# Mutating a nanobody against a DUF3572 protein

The surface that this nanobody covered was mostly helical, with acidic side chains lying beside aromatic and aliphatic ones. It belonged to a DUF3572 domain-containing protein from Alphaproteobacteria.

Target sequence: MNNHQAENIAIAALQYIAAHETYFDHFLASSGMEAEQIKHAITTVDFQISILDFICLDESLLLSFCQTAEIEPAEPYKAFQYLSYHN

Starting nanobody: QVQLQESGGGSVQAGGSLTLSCAASGYPLSLANMGWFRQAPGKENEGVAAISRGGRLTTYADSVKGRFTISRDNAKDTVYLRMNSLKPEDTAIYYCASVLRDPSTGKYYTYWGQGTQVTVSS

Residues are numbered sequentially along each chain, not by an antibody scheme. All structures came from models, and all binding effects were predicted from them rather than measured.

At the start, the binder's CDR2 loop lay against the target's Cys56, Glu59 and Tyr77. CDR3 ran from target Asp46 to Tyr85, and CDR1 met target Asp53 and Phe80. Each mutant was made from the working design, the best so far, and compared with it. All mutations were in the binder.

## Tyr108Asp

With Tyr108Asp, computed binding fell sharply. This CDR3 tyrosine had rested on the target's Ile49, Ser50 and Asp53, hydrogen bonding to Asp53 and, through its backbone, to Asp46. The mutant could not be placed reliably, probably because it traded a broad ring for a negative charge near two target aspartates.

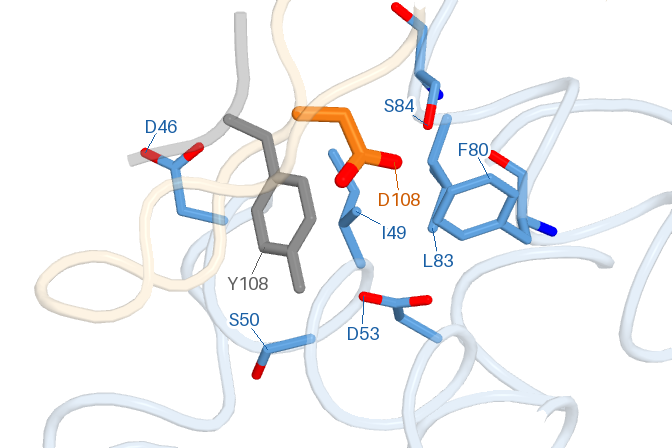
Tyr108Asp overlaid on the earlier pose near target Asp46, Ile49 and Asp53, with the old side chain gray, the new orange and target residues blue. Here and below, any dashes link polar atoms that lie close in one sampled model; the text goes by what most predictions agree on, which may be fewer bonds.

## Thr59Val + Tyr108Met

The modelled interface deteriorated badly with Thr59Val + Tyr108Met, and no dependable pose emerged. In CDR2, Thr59 had touched target Tyr77 and hydrogen bonded to Gln81. Valine lacks its hydroxyl, and methionine lacks tyrosine's ring and hydroxyl, so either mutation could have been responsible.

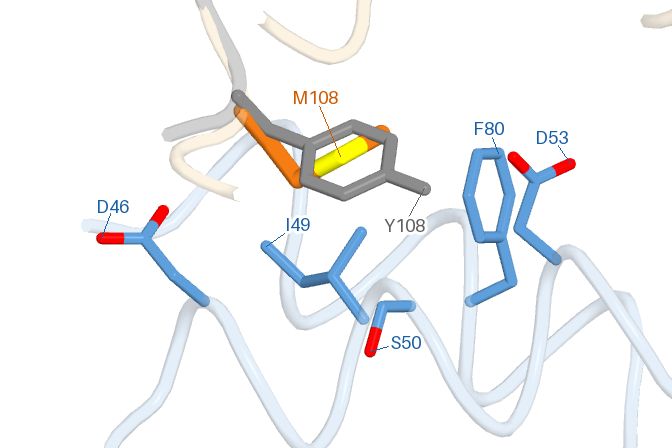
Tyr108Met overlaid on the earlier pose near target Ile49, Ser50 and Asp53.

## Tyr108Lys

Tyr108Lys sent computed binding far down, leaving the pose uncertain. A positive charge might seem suited to the target's Asp46 and Asp53, but a thin, flexible chain apparently could not replace a flat ring.

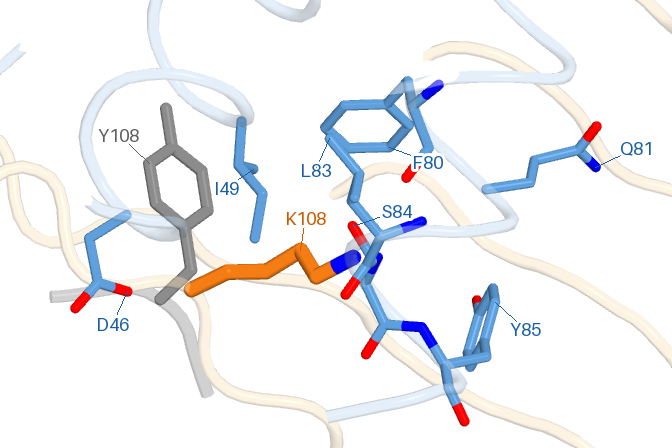
Tyr108Lys overlaid on the earlier pose near target Asp46, Ile49 and Phe80.

## Ile51Thr + Ser52Asp

Computed binding went down with Ile51Thr + Ser52Asp. Both CDR2 positions kept their backbone hydrogen bonds to target Tyr77, but binder Arg56 lost its salt bridge to target Glu59. Added negative charge near an acidic surface may have contributed, although neither mutation was tested alone.

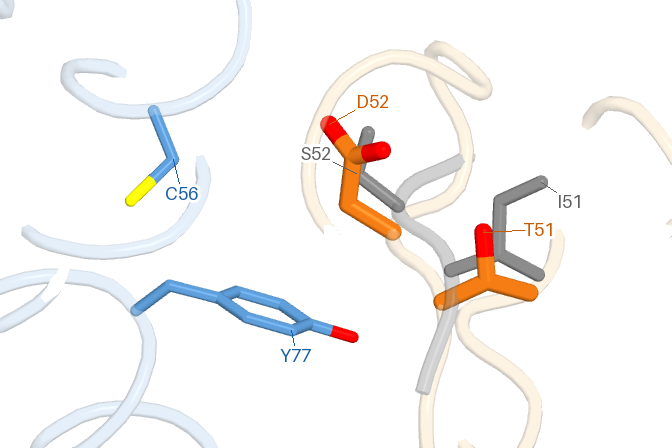
Ile51Thr + Ser52Asp with target Cys56 and Tyr77.

## Asn33His

Asn33His improved the modelled interface and entered the working design. Like asparagine, this CDR1 histidine hydrogen bonded to target Asp53 and lay against Phe80. Meanwhile, binder Ala50 lost contact with target Tyr77, and binder Val99 with Phe80. The contacts did not explain the gain, though a polar ring may have fitted better between an acid and an aromatic.

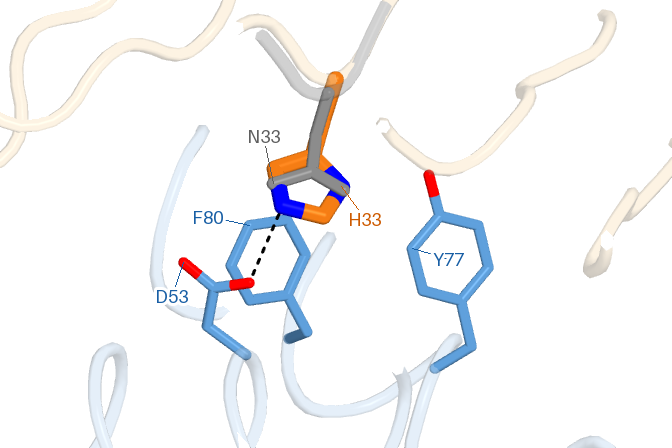
Asn33His with target Asp53, Tyr77 and Phe80.

## Leu57Arg

Under Leu57Arg, the modelled interface deteriorated greatly and the binder found no convincing placement. Its CDR2 leucine had nestled against target Cys56, Leu62 and Tyr77. That largely nonpolar patch probably could not compensate for stripping water from a charged group.

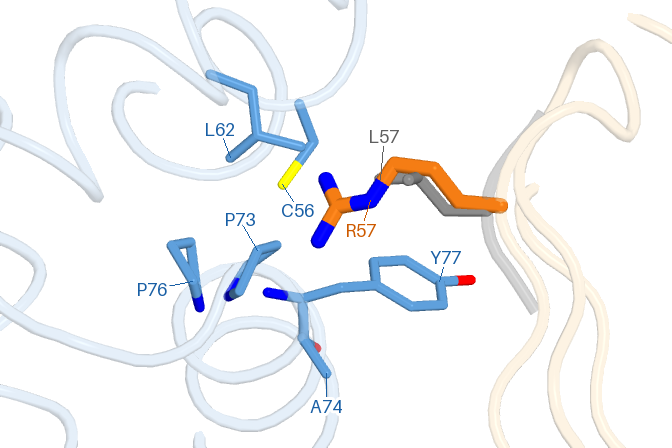
Leu57Arg overlaid on the earlier pose near target Cys56, Leu62 and Tyr77.

## Arg56Gly

A steep drop in computed binding followed Arg56Gly, with no trustworthy pose. In the working design this arginine only grazed target Glu59, so direct contact explained little. Glycine may have loosened CDR2, or removed a longer-range attraction to the acidic target.

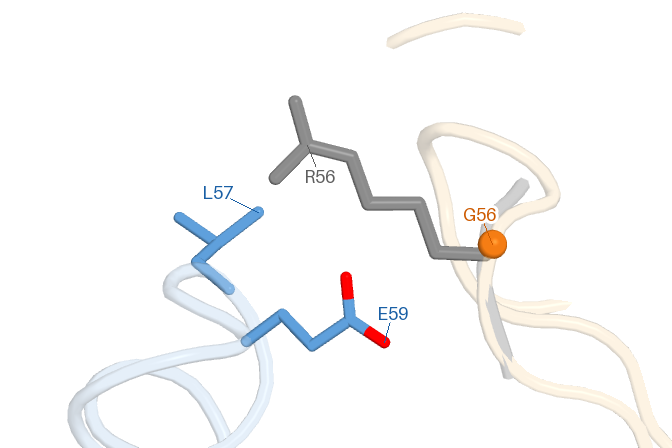
Arg56Gly overlaid on the earlier pose near target Leu57 and Glu59.

## Tyr108Trp

Tyr108Trp raised computed binding substantially and was carried forward. Tryptophan kept the backbone bond to target Asp46 and the packing against Ile49, Ser50 and Asp53, while spreading onto Asp46 and Phe80. It gave up the hydrogen bond to Asp53 but formed others with Ser50 and the Asp46 backbone. Binder Val99 also regained contact with target Phe80. The larger ring system seemed to fill this site more completely while still offering a hydrogen-bond donor.

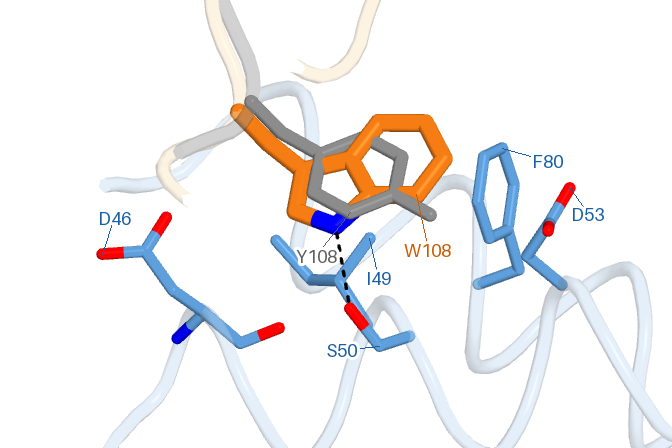
Tyr108Trp with target Asp46, Ile49, Ser50, Asp53 and Phe80.

## Ser52Asn + Thr110Val

The modelled interface improved with Ser52Asn + Thr110Val, and both joined the working design. Asn52 kept serine's contacts with target Tyr77 and added a hydrogen bond to the Cys56 backbone, plausibly through its longer reach. In CDR3, Val110 gave up threonine's bond to the target's Ser84 backbone but stayed against Tyr85, a suitable neighbour for a nonpolar group. Binder His33 also gained a hydrogen bond to target Tyr77. The credit could not be divided between the mutations.

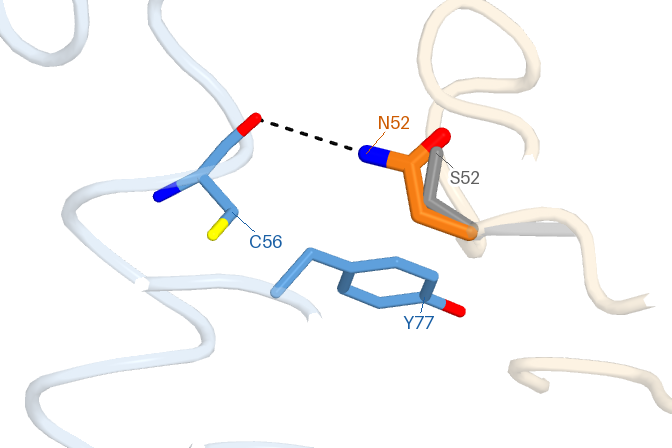
Ser52Asn with target Cys56 and Tyr77.

## Ile51Phe + Val110Ala

Ile51Phe + Val110Ala lowered computed binding considerably. Phe51 kept the backbone bond to target Tyr77, Ala110 still touched target Tyr85, and binder His33 even gained packing against Tyr77. The contacts therefore left the loss unexplained. Phenylalanine may have crowded the nanobody's own fold, or alanine may have covered too little of Tyr85.

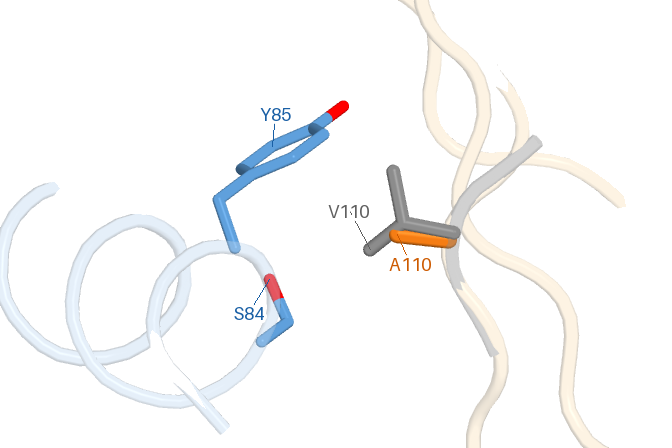
Val110Ala with target Ser84 and Tyr85.

## Arg53Asn

The modelled interface became much poorer with Arg53Asn, and its geometry was left in doubt. The binder's CDR2 arginine had formed a salt bridge with the target's Asp53 and leaned on the target's Leu57. Short, neutral asparagine offered neither the charge nor the reach.

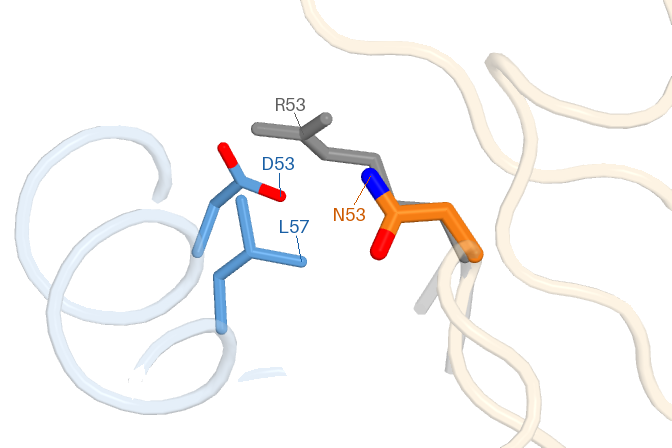
Arg53Asn overlaid on the earlier pose near target Asp53 and Leu57.

## His33Gln

Computed binding plunged with His33Gln, which yielded no reliable complex. Histidine had linked target Asp53 and Tyr77 by hydrogen bonds while resting on Phe80. Glutamine can also hydrogen bond, but since both asparagine and histidine had been accommodated, its longer, more flexible chain may have misplaced the polar group.

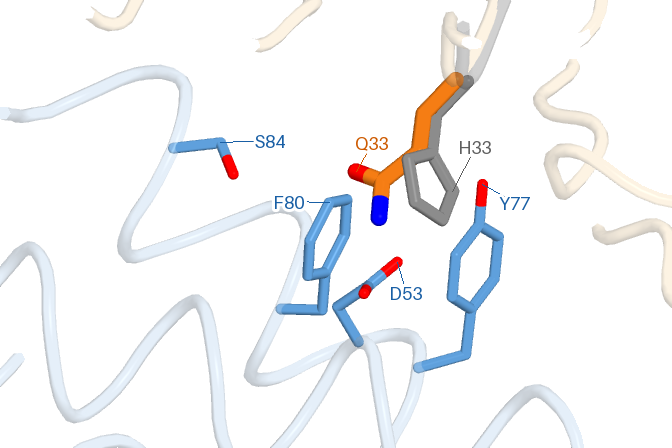
His33Gln overlaid on the earlier pose near target Asp53, Tyr77 and Phe80.

## Asn52Ser + Leu57Glu

Asn52Ser + Leu57Glu caused a severe deterioration of the modelled interface, with no settled pose. Restoring serine removed the amide that had apparently reached the target's Cys56 backbone. Serine had been tolerated earlier, however, so suspicion fell mainly on glutamate, another charge placed against target Cys56, Leu62 and Tyr77.

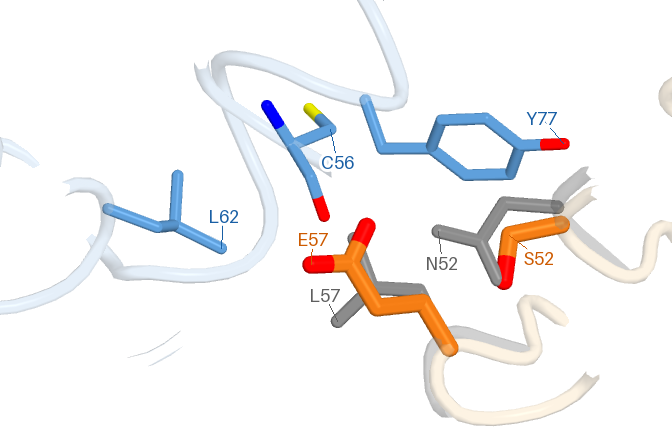
Asn52Ser + Leu57Glu overlaid on the earlier pose near target Cys56, Leu62 and Tyr77.

## Trp108Asn

With Trp108Asn, computed binding went down by a wide margin. Asparagine hydrogen bonded well to target Asp46, but its packing shrank to Ile49 alone and the bond to Ser50 vanished. Polar contacts apparently could not make up for the surface that tryptophan had covered.

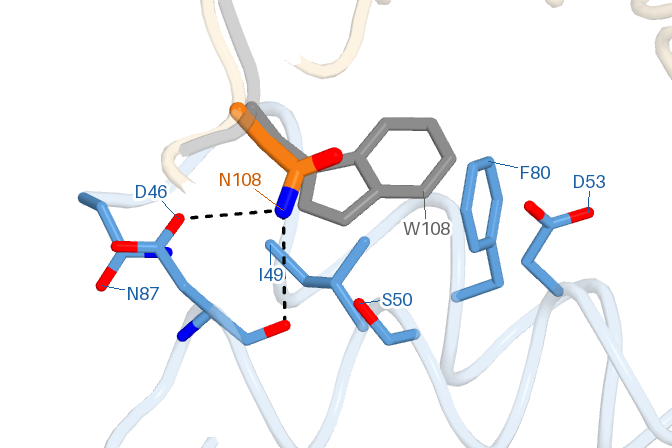
Trp108Asn with target Asp46, Ile49, Ser50, Asp53 and Phe80.

## Lys107Asn

Lys107Asn left the modelled interface far weaker and the binder's placement unresolved. This CDR3 lysine had lain against target Asp46 without a salt bridge. Its long chain or its general attraction to the acid may have mattered, but that one contact hardly explained so large a loss.

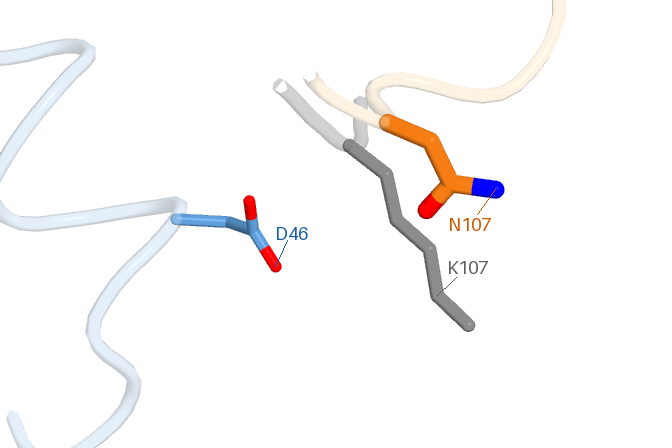
Lys107Asn overlaid on the earlier pose near target Asp46.

## Asn52Asp + Arg53Lys

Computed binding dropped heavily with Asn52Asp + Arg53Lys, and the pose shifted. Asp52, whose charged side chain cannot donate a hydrogen bond, lost the link to the target's Cys56 backbone. Binder Lys53 kept the salt bridge to target Asp53 but no longer packed against it. Elsewhere, binder His33, Ala97 and Val99 lost their interactions with target Tyr77, Tyr85 and Phe80, respectively. Either mutation could have unsettled the fit.

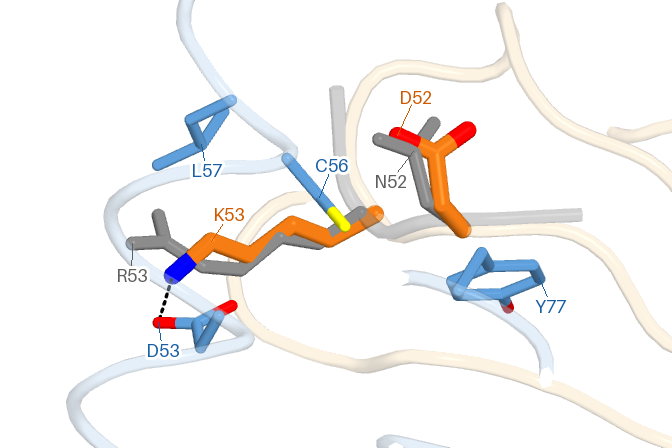
Asn52Asp + Arg53Lys with target Asp53, Cys56, Leu57 and Tyr77.

## Trp108Glu + Val110Phe

The modelled interface deteriorated drastically with Trp108Glu + Val110Phe, and no credible pose was found. Glutamate replaced a ring with an acid near target Asp46 and Asp53, echoing Tyr108Asp. That alone might have sufficed, so little was learned about phenylalanine beside target Tyr85.

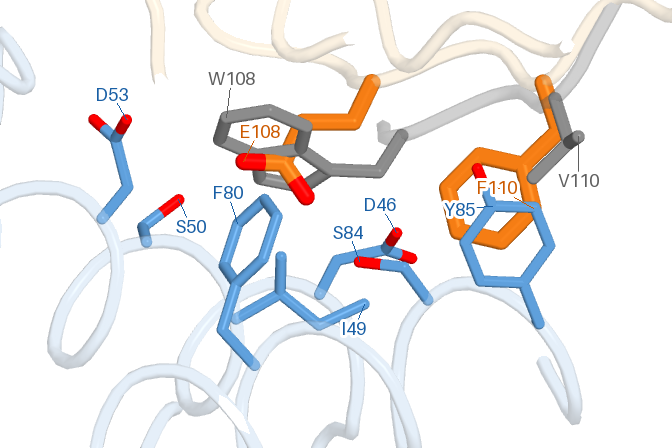
Trp108Glu + Val110Phe overlaid on the earlier pose near target Asp46, Asp53 and Tyr85.

## Ile51Val

Ile51Val left computed binding essentially unchanged, and the working design kept isoleucine. The backbone hydrogen bond to target Tyr77 persisted, as expected when a main-chain contact is paired with such a similar side chain.

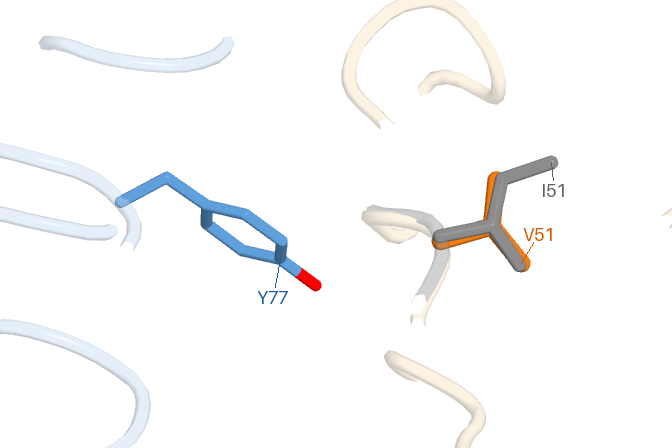
Ile51Val with target Tyr77.

## Gly106Asn

The modelled interface held about level with Gly106Asn, which was not adopted. This CDR3 glycine had only brushed target Asp46 and Ser50. Asparagine formed a hydrogen bond to the target's Ser31 backbone as binder Arg101 lost its own, so one bond seemingly just replaced another.

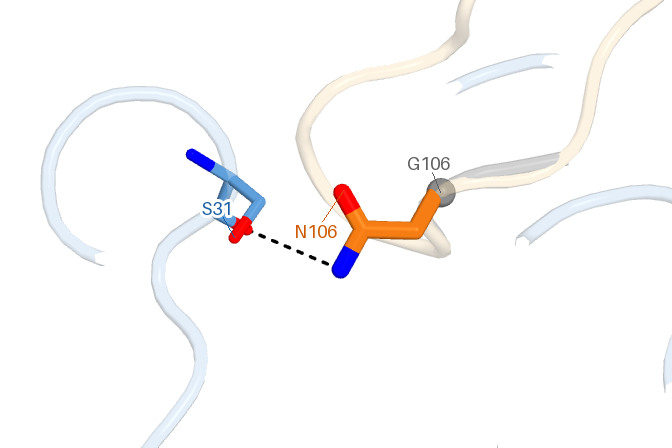
Gly106Asn with target Ser31.

## The final design

The best design carried Asn33His + Ser52Asn + Tyr108Trp + Thr110Val. Its computed binding was far above that of the starting nanobody, and its interface was predicted with confidence.

Final sequence: QVQLQESGGGSVQAGGSLTLSCAASGYPLSLAHMGWFRQAPGKENEGVAAINRGGRLTTYADSVKGRFTISRDNAKDTVYLRMNSLKPEDTAIYYCASVLRDPSTGKWYVYWGQGTQVTVSS

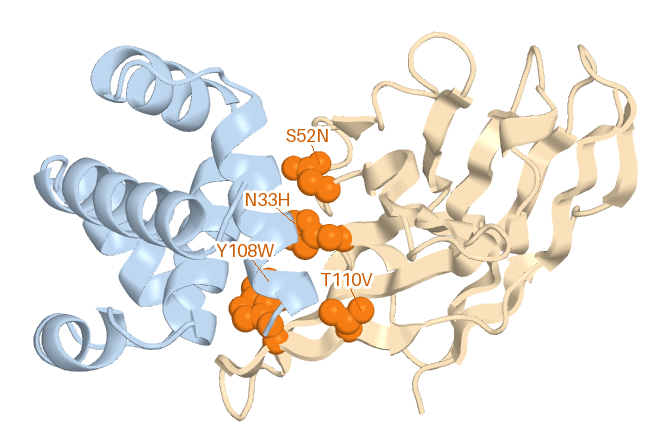
The whole final complex, with the target pale blue, the binder pale orange and side chains that differ from the start as orange spheres.

## What this target wants from a binder

The predictions favored a large aromatic at binder position 108, best of all tryptophan, covering the target from Asp46 and Ile49 to Asp53 and Phe80. They favored histidine at binder position 33, between target Asp53, Tyr77 and Phe80, and leucine at 57 against target Cys56, Leu62 and Tyr77. They also favored keeping the binder's Arg53, Arg56 and Lys107 opposite the target's Asp53, Glu59 and Asp46.

Binder Asn52 and Val110 were favored as a pair, supplying a neutral donor for the target's Cys56 backbone and a nonpolar neighbour for Tyr85. Binder Phe37, Ala97, Val99 and Trp112 also surrounded that tyrosine but were never varied. Position 51 accepted isoleucine or valine, and 106 glycine or asparagine.

The models argued against nonaromatic residues at binder position 108, charge at 57, glutamine at 33 and short neutral replacements for the three basic residues. Aspartate at 52 was also disfavored, though only in double mutants. Overall, the predictions favored broad, well-fitted packing with positive charge facing the target's acids, and a new hydrogen bond alone did not ensure a gain.